The target is the GST C-terminal domain-containing protein from Polyphaga.

Target sequence: MTINVIKCLSQIASYLKVNPGKITLESSTAPTRSFNSTVITGFTSIIFQFLKESNCDITGLTGAEIRQWLEYCAVYILNADSAQSVEQILKELNDLLSSKTYLVAFQPSIADVTLFYCLHNIMANLSYLDKEKYLNVSRWFDNMQQDVSVRQKNKAVDFSTNYLTCVAPARH

Starting minibinder sequence: EKFEIKDLLNLKKEGVESQDDDFQEIKATITKDGKTYPIIMLQSKDGSEFIVLVKRDNGSYQFMPPVRKSEIDALQ

Structure prediction before any mutation:
Amino acid sequence: MTINVIKCLSQIASYLKVNPGKITLESSTAPTRSFNSTVITGFTSIIFQFLKESNCDITGLTGAEIRQWLEYCAVYILNADSAQSVEQILKELNDLLSSKTYLVAFQPSIADVTLFYCLHNIMANLSYLDKEKYLNVSRWFDNMQQDVSVRQKNKAVDFSTNYLTCVAPARH
Amino acid sequence: EKFEIKDLLNLKKEGVESQDDDFQEIKATITKDGKTYPIIMLQSKDGSEFIVLVKRDNGSYQFMPPVRKSEIDALQ
């Protein structure tokens, strides 16, 4: 399963309501954006340029934590092309999300929106058993997709209660 | 393998990969227990803060909490 970097950046630009500019891949790992005579290279740097253009620039510790998550997307999630890598990512995210509603601080941020787009294909292809195995990721993802401005044209991933009807509980 | 702030004292920079108005991305390595690990470091332009992702042997990445230069200086 391959994640399209340009598609992800285009969805983020659409979410932030900014012009995505011309996004190309100068190498297999580093996208480049050209817009209004400005050239930015790097997945994280392009997103922060989008934030600046939308008047949503983020600084300080919160900004640093967001950059860390975006870089994790760039170097790890977007390059995950094996079942082992996907499993490791989901396990680590599931552990991190066990005590958190959002990735940074107590509010949704561009880190949550970016990871939502980066993980959409992975989550859409999970079995119901794997959705239960990674329950904290599933809860977080389902929460994010309830916001239409976040989900946009992406198909909603099904986290239905069909599992509950397959379990034979003794109580009502 | 858990990496700590003290492991950054032996950091070797390899070059700048990208930058924007506020941060630059630096490829580097650290050495721990005789092993060399590639890292990605995002350093603020004023030099006061940086973020480190350490690549483990299995190809996954460890998050380190964002680090202030003052925390590194206090170790020396």
């Amino acid at each position: 399963m391959t994640i399209n970097v340009i598609k992800c950046l285009s969805q983020i630009a659409s979410y932030l309501k900014v012009n995505p500019g011309k996004i190309t891949l100068e190498s297999s790992t580093a996208p480049t954006r050209s817009f209004n005579s400005t050239v930015i290279t790097g997945f994280t740097s392009i997103i922060f340029q989008f934030l600046k253009e939308s008047n949503c620039d983020i600084t300080g510790l919160t900004g640093a934590e967001i950059r860390q998550w975006l870089e994790y997307c760039a170097v790890y999630i977007l390059n995950a092309d094996s079942a082992q890598s996907v499993e490791q990512i989901l396990k680590e995210l599931n552990d991190l999300l066990s005590s958190k509603t959002y990735l940074v601080a107590f509010q949704p941020s561009i880190a949550d929106v970016t990871l939502f787009y980066c993980l959409h294909n992975i989550m859409a292809n999970l079995s119901y058993l794997d959705k239960e195995k990674y329950l904290n990721v599933s809860r977080w993802f389902d929460n994010m997709q309830q916001d239409v401005s976040v989900r946009q044209k992406n198909k909603a991933v099904d986290f239905s209660t069909n599992y509950l009807t397959c379990v034979a509980p003794a109580r009502h | 393998e858990k990496f700590e702030i003290k492991d950054l004292l032996n950091l070797k920079k390899e070059g700048v990969e990208s930058q924007d108005d506020d941060f630059q991305e630096i490829k580097a390595t650290i050495t721990k227990d005789g092993k060399t690990y590639p890292i990605i470091m995002l350093q603020s332009k004023d030099g006061s803060e940086f973020i480190v992702l350490v690549k483990r042997d299995n190809g996954s990445y460890q998050f380190m909490p964002p680090v202030r230069k003052s925390e590194i200086d206090a170790l020396q």

All structures described here are computed models of the binder with its target, and every binding outcome is a prediction drawn from them, not a measurement.

The starting design is the first template, against which variants are compared. The first variant carries D20->T, at a binder loop aspartate that hydrogen-bonds to target S45 and forms a salt bridge with target R67. It is expected to be a weaker binder, and the mutation is dropped. The variant cannot be placed reliably on the target, so its contacts are unknown, but a neutral threonine presumably cannot replace the charge pairing with R67.

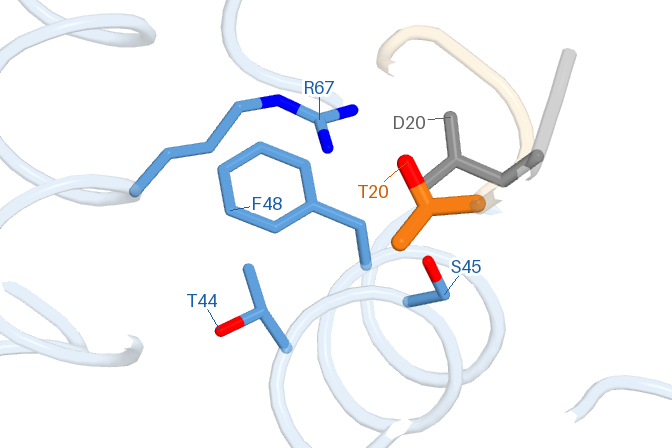
D20->T, overlaid on the template's pose near target T44, S45, F48 and R67, with the old side chain gray, the new one orange and target residues blue. Here and below, any dashes link polar atoms that lie close in one sampled model; the description keeps to bonds found in a majority of the models.

S18->N changes a serine in the binder's first strand that rests against target T41. Predicted binding is about the same, and the template stands. The asparagine touches target G42 as well as T41, an addition that seems to matter little.

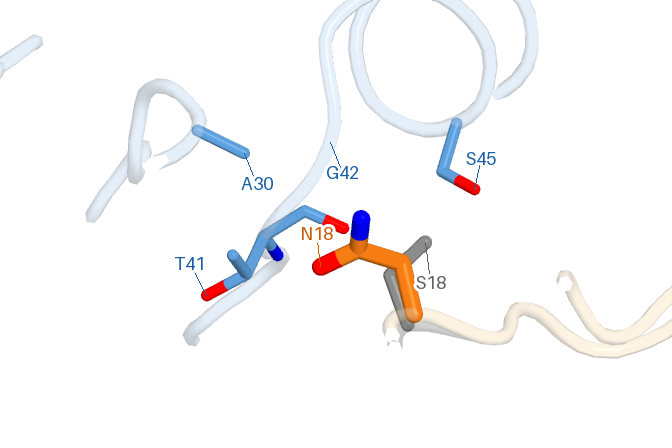
S18->N with target A30, T41, G42 and S45.

In strand 5, Y61->K replaces a tyrosine lying on target V75 and Y76. The variant is expected to bind about as well as the template and is not kept. The lysine lies along target Y72 and Y76 and engages target E92 through a salt bridge and a backbone hydrogen bond. Losses elsewhere may offset this, including the bridge from binder R56 to the same glutamate.

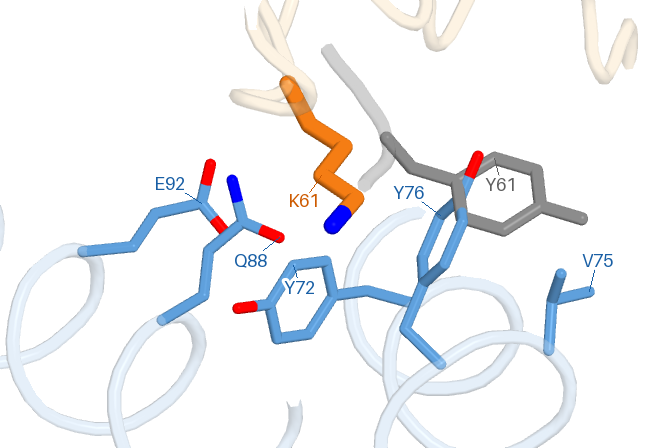
Y61->K with target Y72, V75, Y76, Q88 and E92.

F63->L alters another strand 5 residue, whose ring sits against target Q68, W69 and Y72. A much stronger binder is expected, and this variant becomes the template. Leucine touches the same three residues, while target Q68 gains a backbone hydrogen bond from binder V52 and a contact with binder L53. The smaller hydrophobic side chain probably lets neighboring strand 4 settle closer to the target helix.

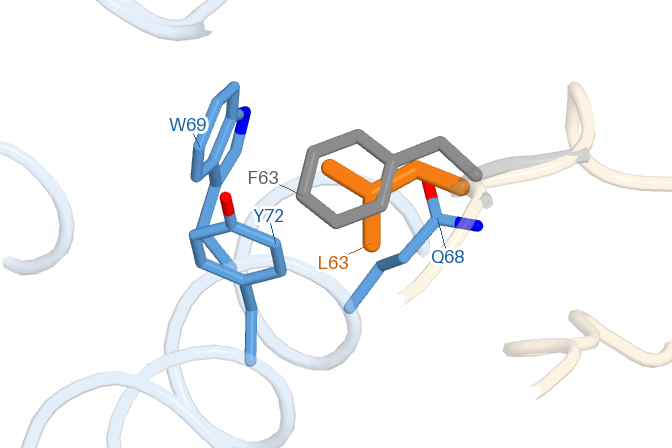
F63->L with target Q68, W69 and Y72.

L53->I exchanges a strand 4 leucine, in contact with target Q68, E71 and Y72, for its isomer. The result is expected to be a weaker binder, so leucine stays. Isoleucine keeps Q68 and E71 but misses Y72, suggesting that branching nearer the backbone gives a poorer fit to that ring.

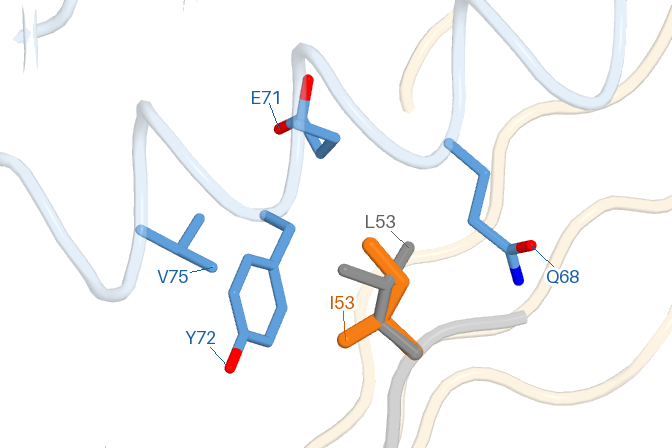
L53->I with target Q68, E71, Y72 and V75.

The mutation S60->I falls on a strand 5 serine that leans on target Y76. This variant is expected to be a much weaker binder and is set aside. Its model gives no dependable binding arrangement. One possibility is that a bulky, branched side chain cannot fit where the small polar one sits.

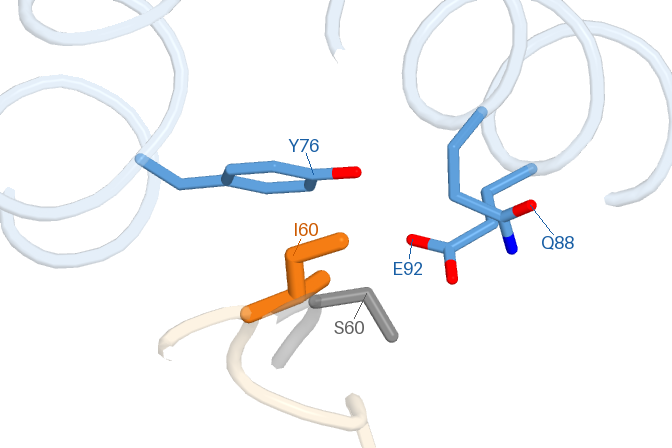
S60->I with target Y76, Q88 and E92.

E25->R reverses the charge of a strand 2 glutamate lying close to target E71. The variant is expected to be a much stronger binder, and R25 joins L63 in the template. The arginine rests on E71 and forms a salt bridge with it, although binder I40 loses its contact there. Turning a repulsion between two acids into an attraction is the likely source of the gain.

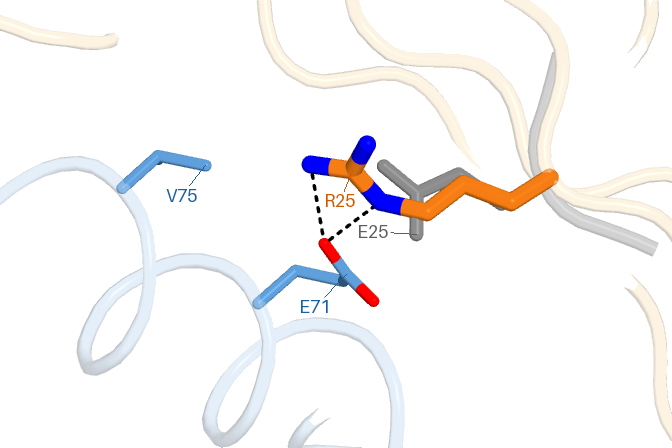
E25->R with target E71 and V75.

D22->Q neutralizes a loop aspartate that pairs with target K52 and R67 but also lies near the like charge of target D57. Little change in binding is expected, and D22 is retained. The glutamine only grazes target D57, T59 and R67, so the lost attractions and the relieved repulsion may roughly cancel.

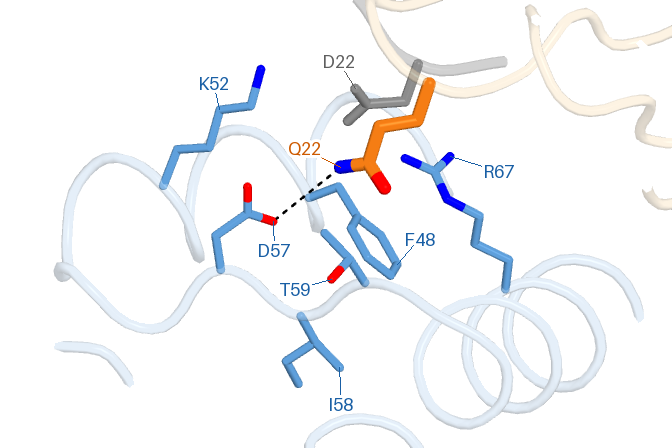
D22->Q with target F48, K52, D57, I58, T59 and R67.

L63->T puts a small polar residue in place of the leucine that meets target Q68, W69 and Y72. A weaker binder is expected, and the template keeps L63. Threonine reaches only Q68, which loses its interactions with binder V52 and L53. Together with the phenylalanine result, this suggests that the site prefers a mid-sized hydrophobic group, long enough to reach the target's aromatic rings without crowding them.

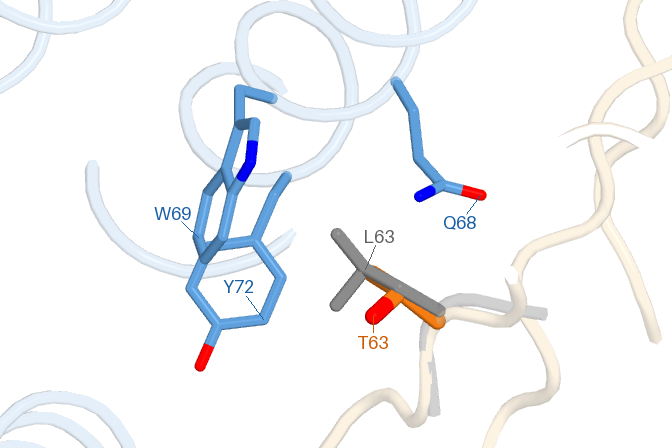
L63->T with target Q68, W69 and Y72.

In strand 4, R56->F replaces an arginine that forms a salt bridge with target E92. The variant is expected to be a much weaker binder and is discarded. Phenylalanine finds no steady partner, and binder R25 and L53 no longer pack against target E71 and Q68, respectively. Apart from any effect of the lost charge, the rigid ring may disturb how the sheet sits on the target.

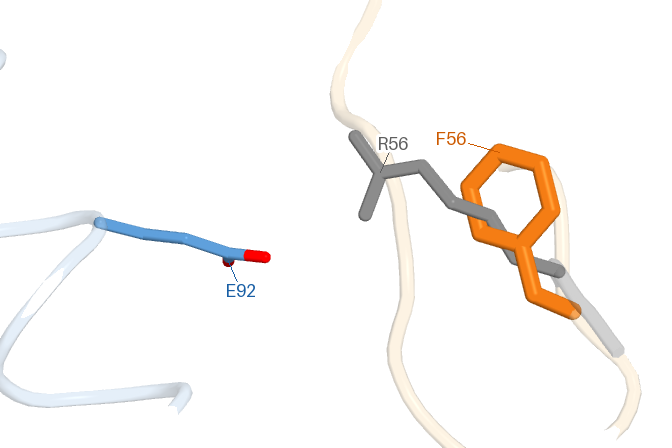
R56->F with target E92.

R56->K changes the same partner of target E92 while preserving its positive charge. Binding is expected to be comparable, and the template is unchanged. Lysine makes only marginal contact with E92, which gains a hydrogen bond from binder S60. That bond may compensate, or the salt bridge may simply be dispensable.

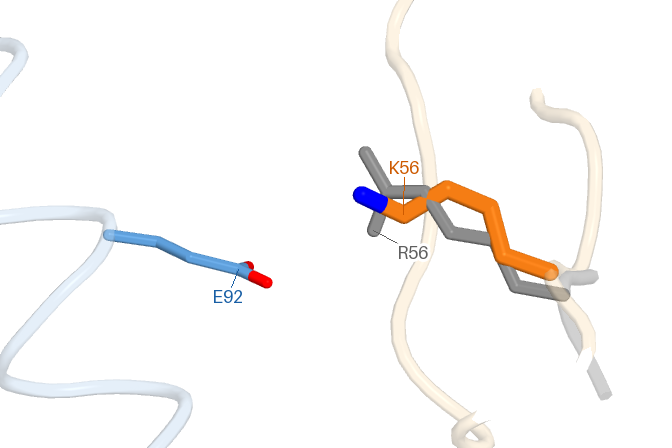
R56->K with target E92.

I51->A/R56->M combines two strand 4 mutations, at an isoleucine touching target A64, R67 and Q68 and at the arginine paired with target E92. This variant is expected to be a stronger binder, and both mutations pass into the template. Alanine touches only Q68, and methionine has no steady target contact. Binder F23, I40 and E49 gain contacts with target A64, E71 and G60, respectively, while binder D22 loses its bridge to target R67 and binder P66 leaves target L61. The smaller alanine may let its neighbors close in, and flexible methionine may fit where phenylalanine does not, but neither mutation is tested alone.

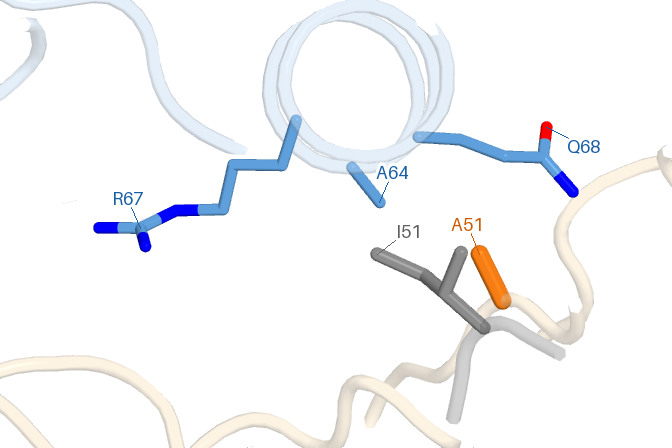
I51->A with target A64, R67 and Q68.

Y61->W enlarges the aromatic residue that now covers target Y72, V75 and Y76. The variant is expected to be neither stronger nor weaker as a binder, and tyrosine remains. Tryptophan meets the same three residues, so its extra surface apparently adds little.

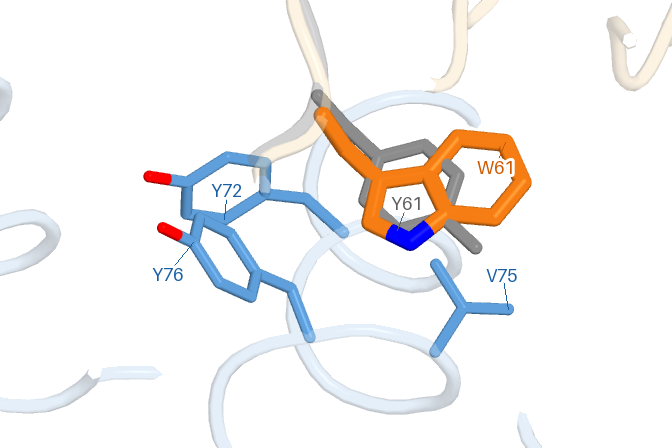
Y61->W with target Y72, V75 and Y76.

D21->H/G59->H alters a loop aspartate and a strand 5 glycine, which only brush target K52 and Y76, respectively. Predicted binding stays about level, and neither mutation is carried forward. Binder H21 lightly touches target Q49, and binder H59 remains at the fringe of Y76. Both positions seem peripheral in this template.

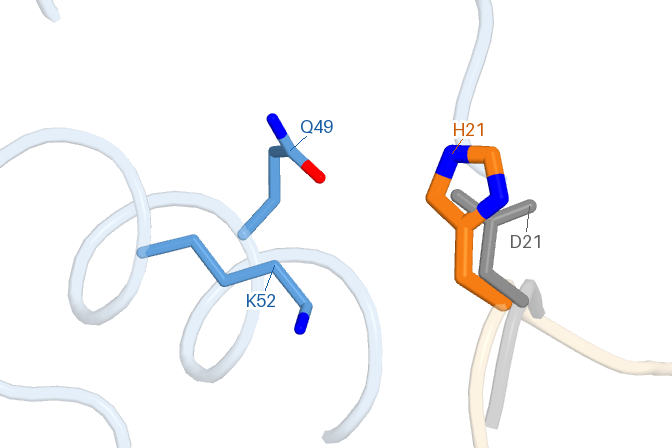
D21->H with target Q49 and K52.

F23->E places an acid in strand 2, where the phenylalanine lies against target A64 and R67. A much weaker binder is expected, so F23 is kept. The glutamate forms a salt bridge with R67 but loses A64, and packing is also lost between binder D20 and target S45 and between binder I40 and target E71. The new charge pair probably cannot repay the loss of hydrophobic contact and the cost of stripping water from a carboxylate.

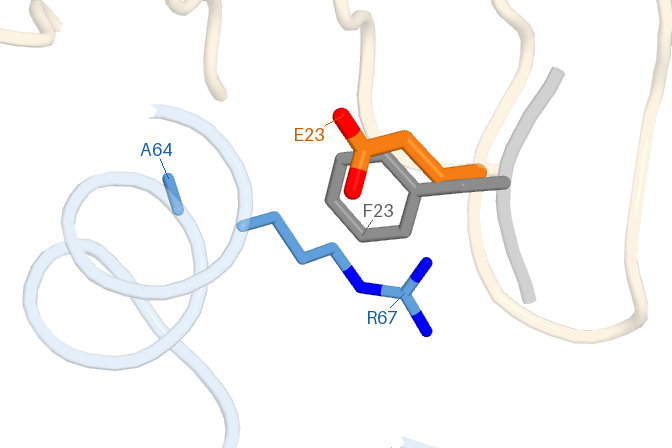
F23->E with target A64 and R67.

Y61->F removes the hydroxyl from the tyrosine over target Y72, V75 and Y76. The variant is expected to bind much as the template does and is not adopted. Phenylalanine preserves all three contacts, implying that the hydroxyl contributes little.

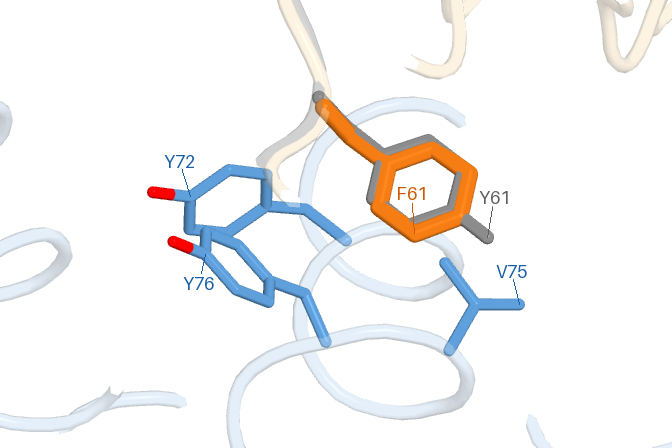
Y61->F with target Y72, V75 and Y76.

E49->P changes a strand 4 glutamate resting on target G60 and L61. No appreciable change in binding is expected, and E49 stays. Proline keeps both contacts and adds target A64, which suggests that this spot does not depend on a negative charge.

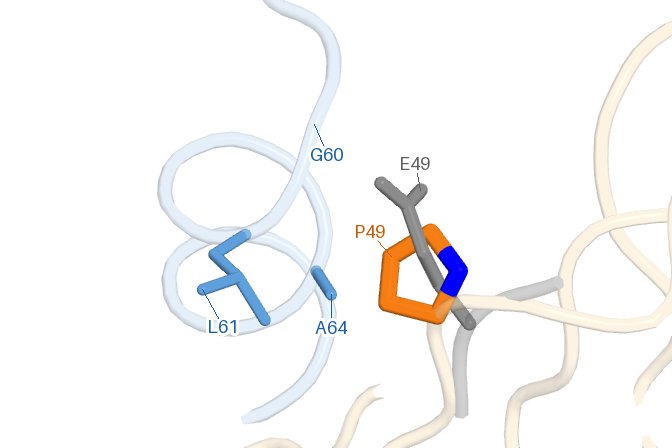
E49->P with target G60, L61 and A64.

The best design of the series carries E25->R/I51->A/R56->M/F63->L and is expected to be a much stronger binder than the starting design, with a confidently modeled interface.

Its sequence: EKFEIKDLLNLKKEGVESQDDDFQRIKATITKDGKTYPIIMLQSKDGSEFAVLVKMDNGSYQLMPPVRKSEIDALQ

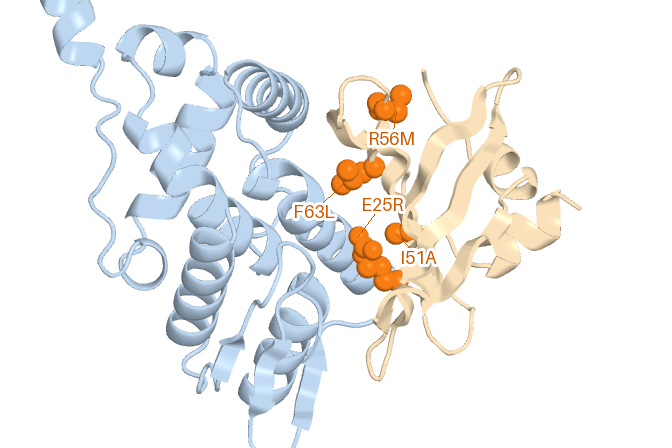
The whole final complex, with the target pale blue, the binder pale orange and side chains that differ from the start as orange spheres.

Overall, the predictions favor a binder sheet that lays well-fitted hydrophobic side chains along the target's helical surface from A64 to Y76. Leucine at binder position 63 suits target Q68, W69 and Y72 better than phenylalanine or threonine, leucine is preferred to isoleucine at 53, and phenylalanine at 23 covers target A64 and R67. Binder I40 and L42 extend this packing, and binder V52 and M64 make backbone hydrogen bonds to target Q68. Alanine at 51 and methionine at 56 are favored as a pair.

Around this core, the models favor an aspartate at binder position 20, facing target S45 and R67, and an arginine at 25, facing target E71. Binder position 61 accepts any of the three aromatic residues or lysine, and positions 18, 21, 22, 49 and 59 tolerate the mutations tried. The predictions argue against an acid at binder position 23 or 25, threonine at 20, phenylalanine at 56, and a bulky branched residue in place of the serine at 60.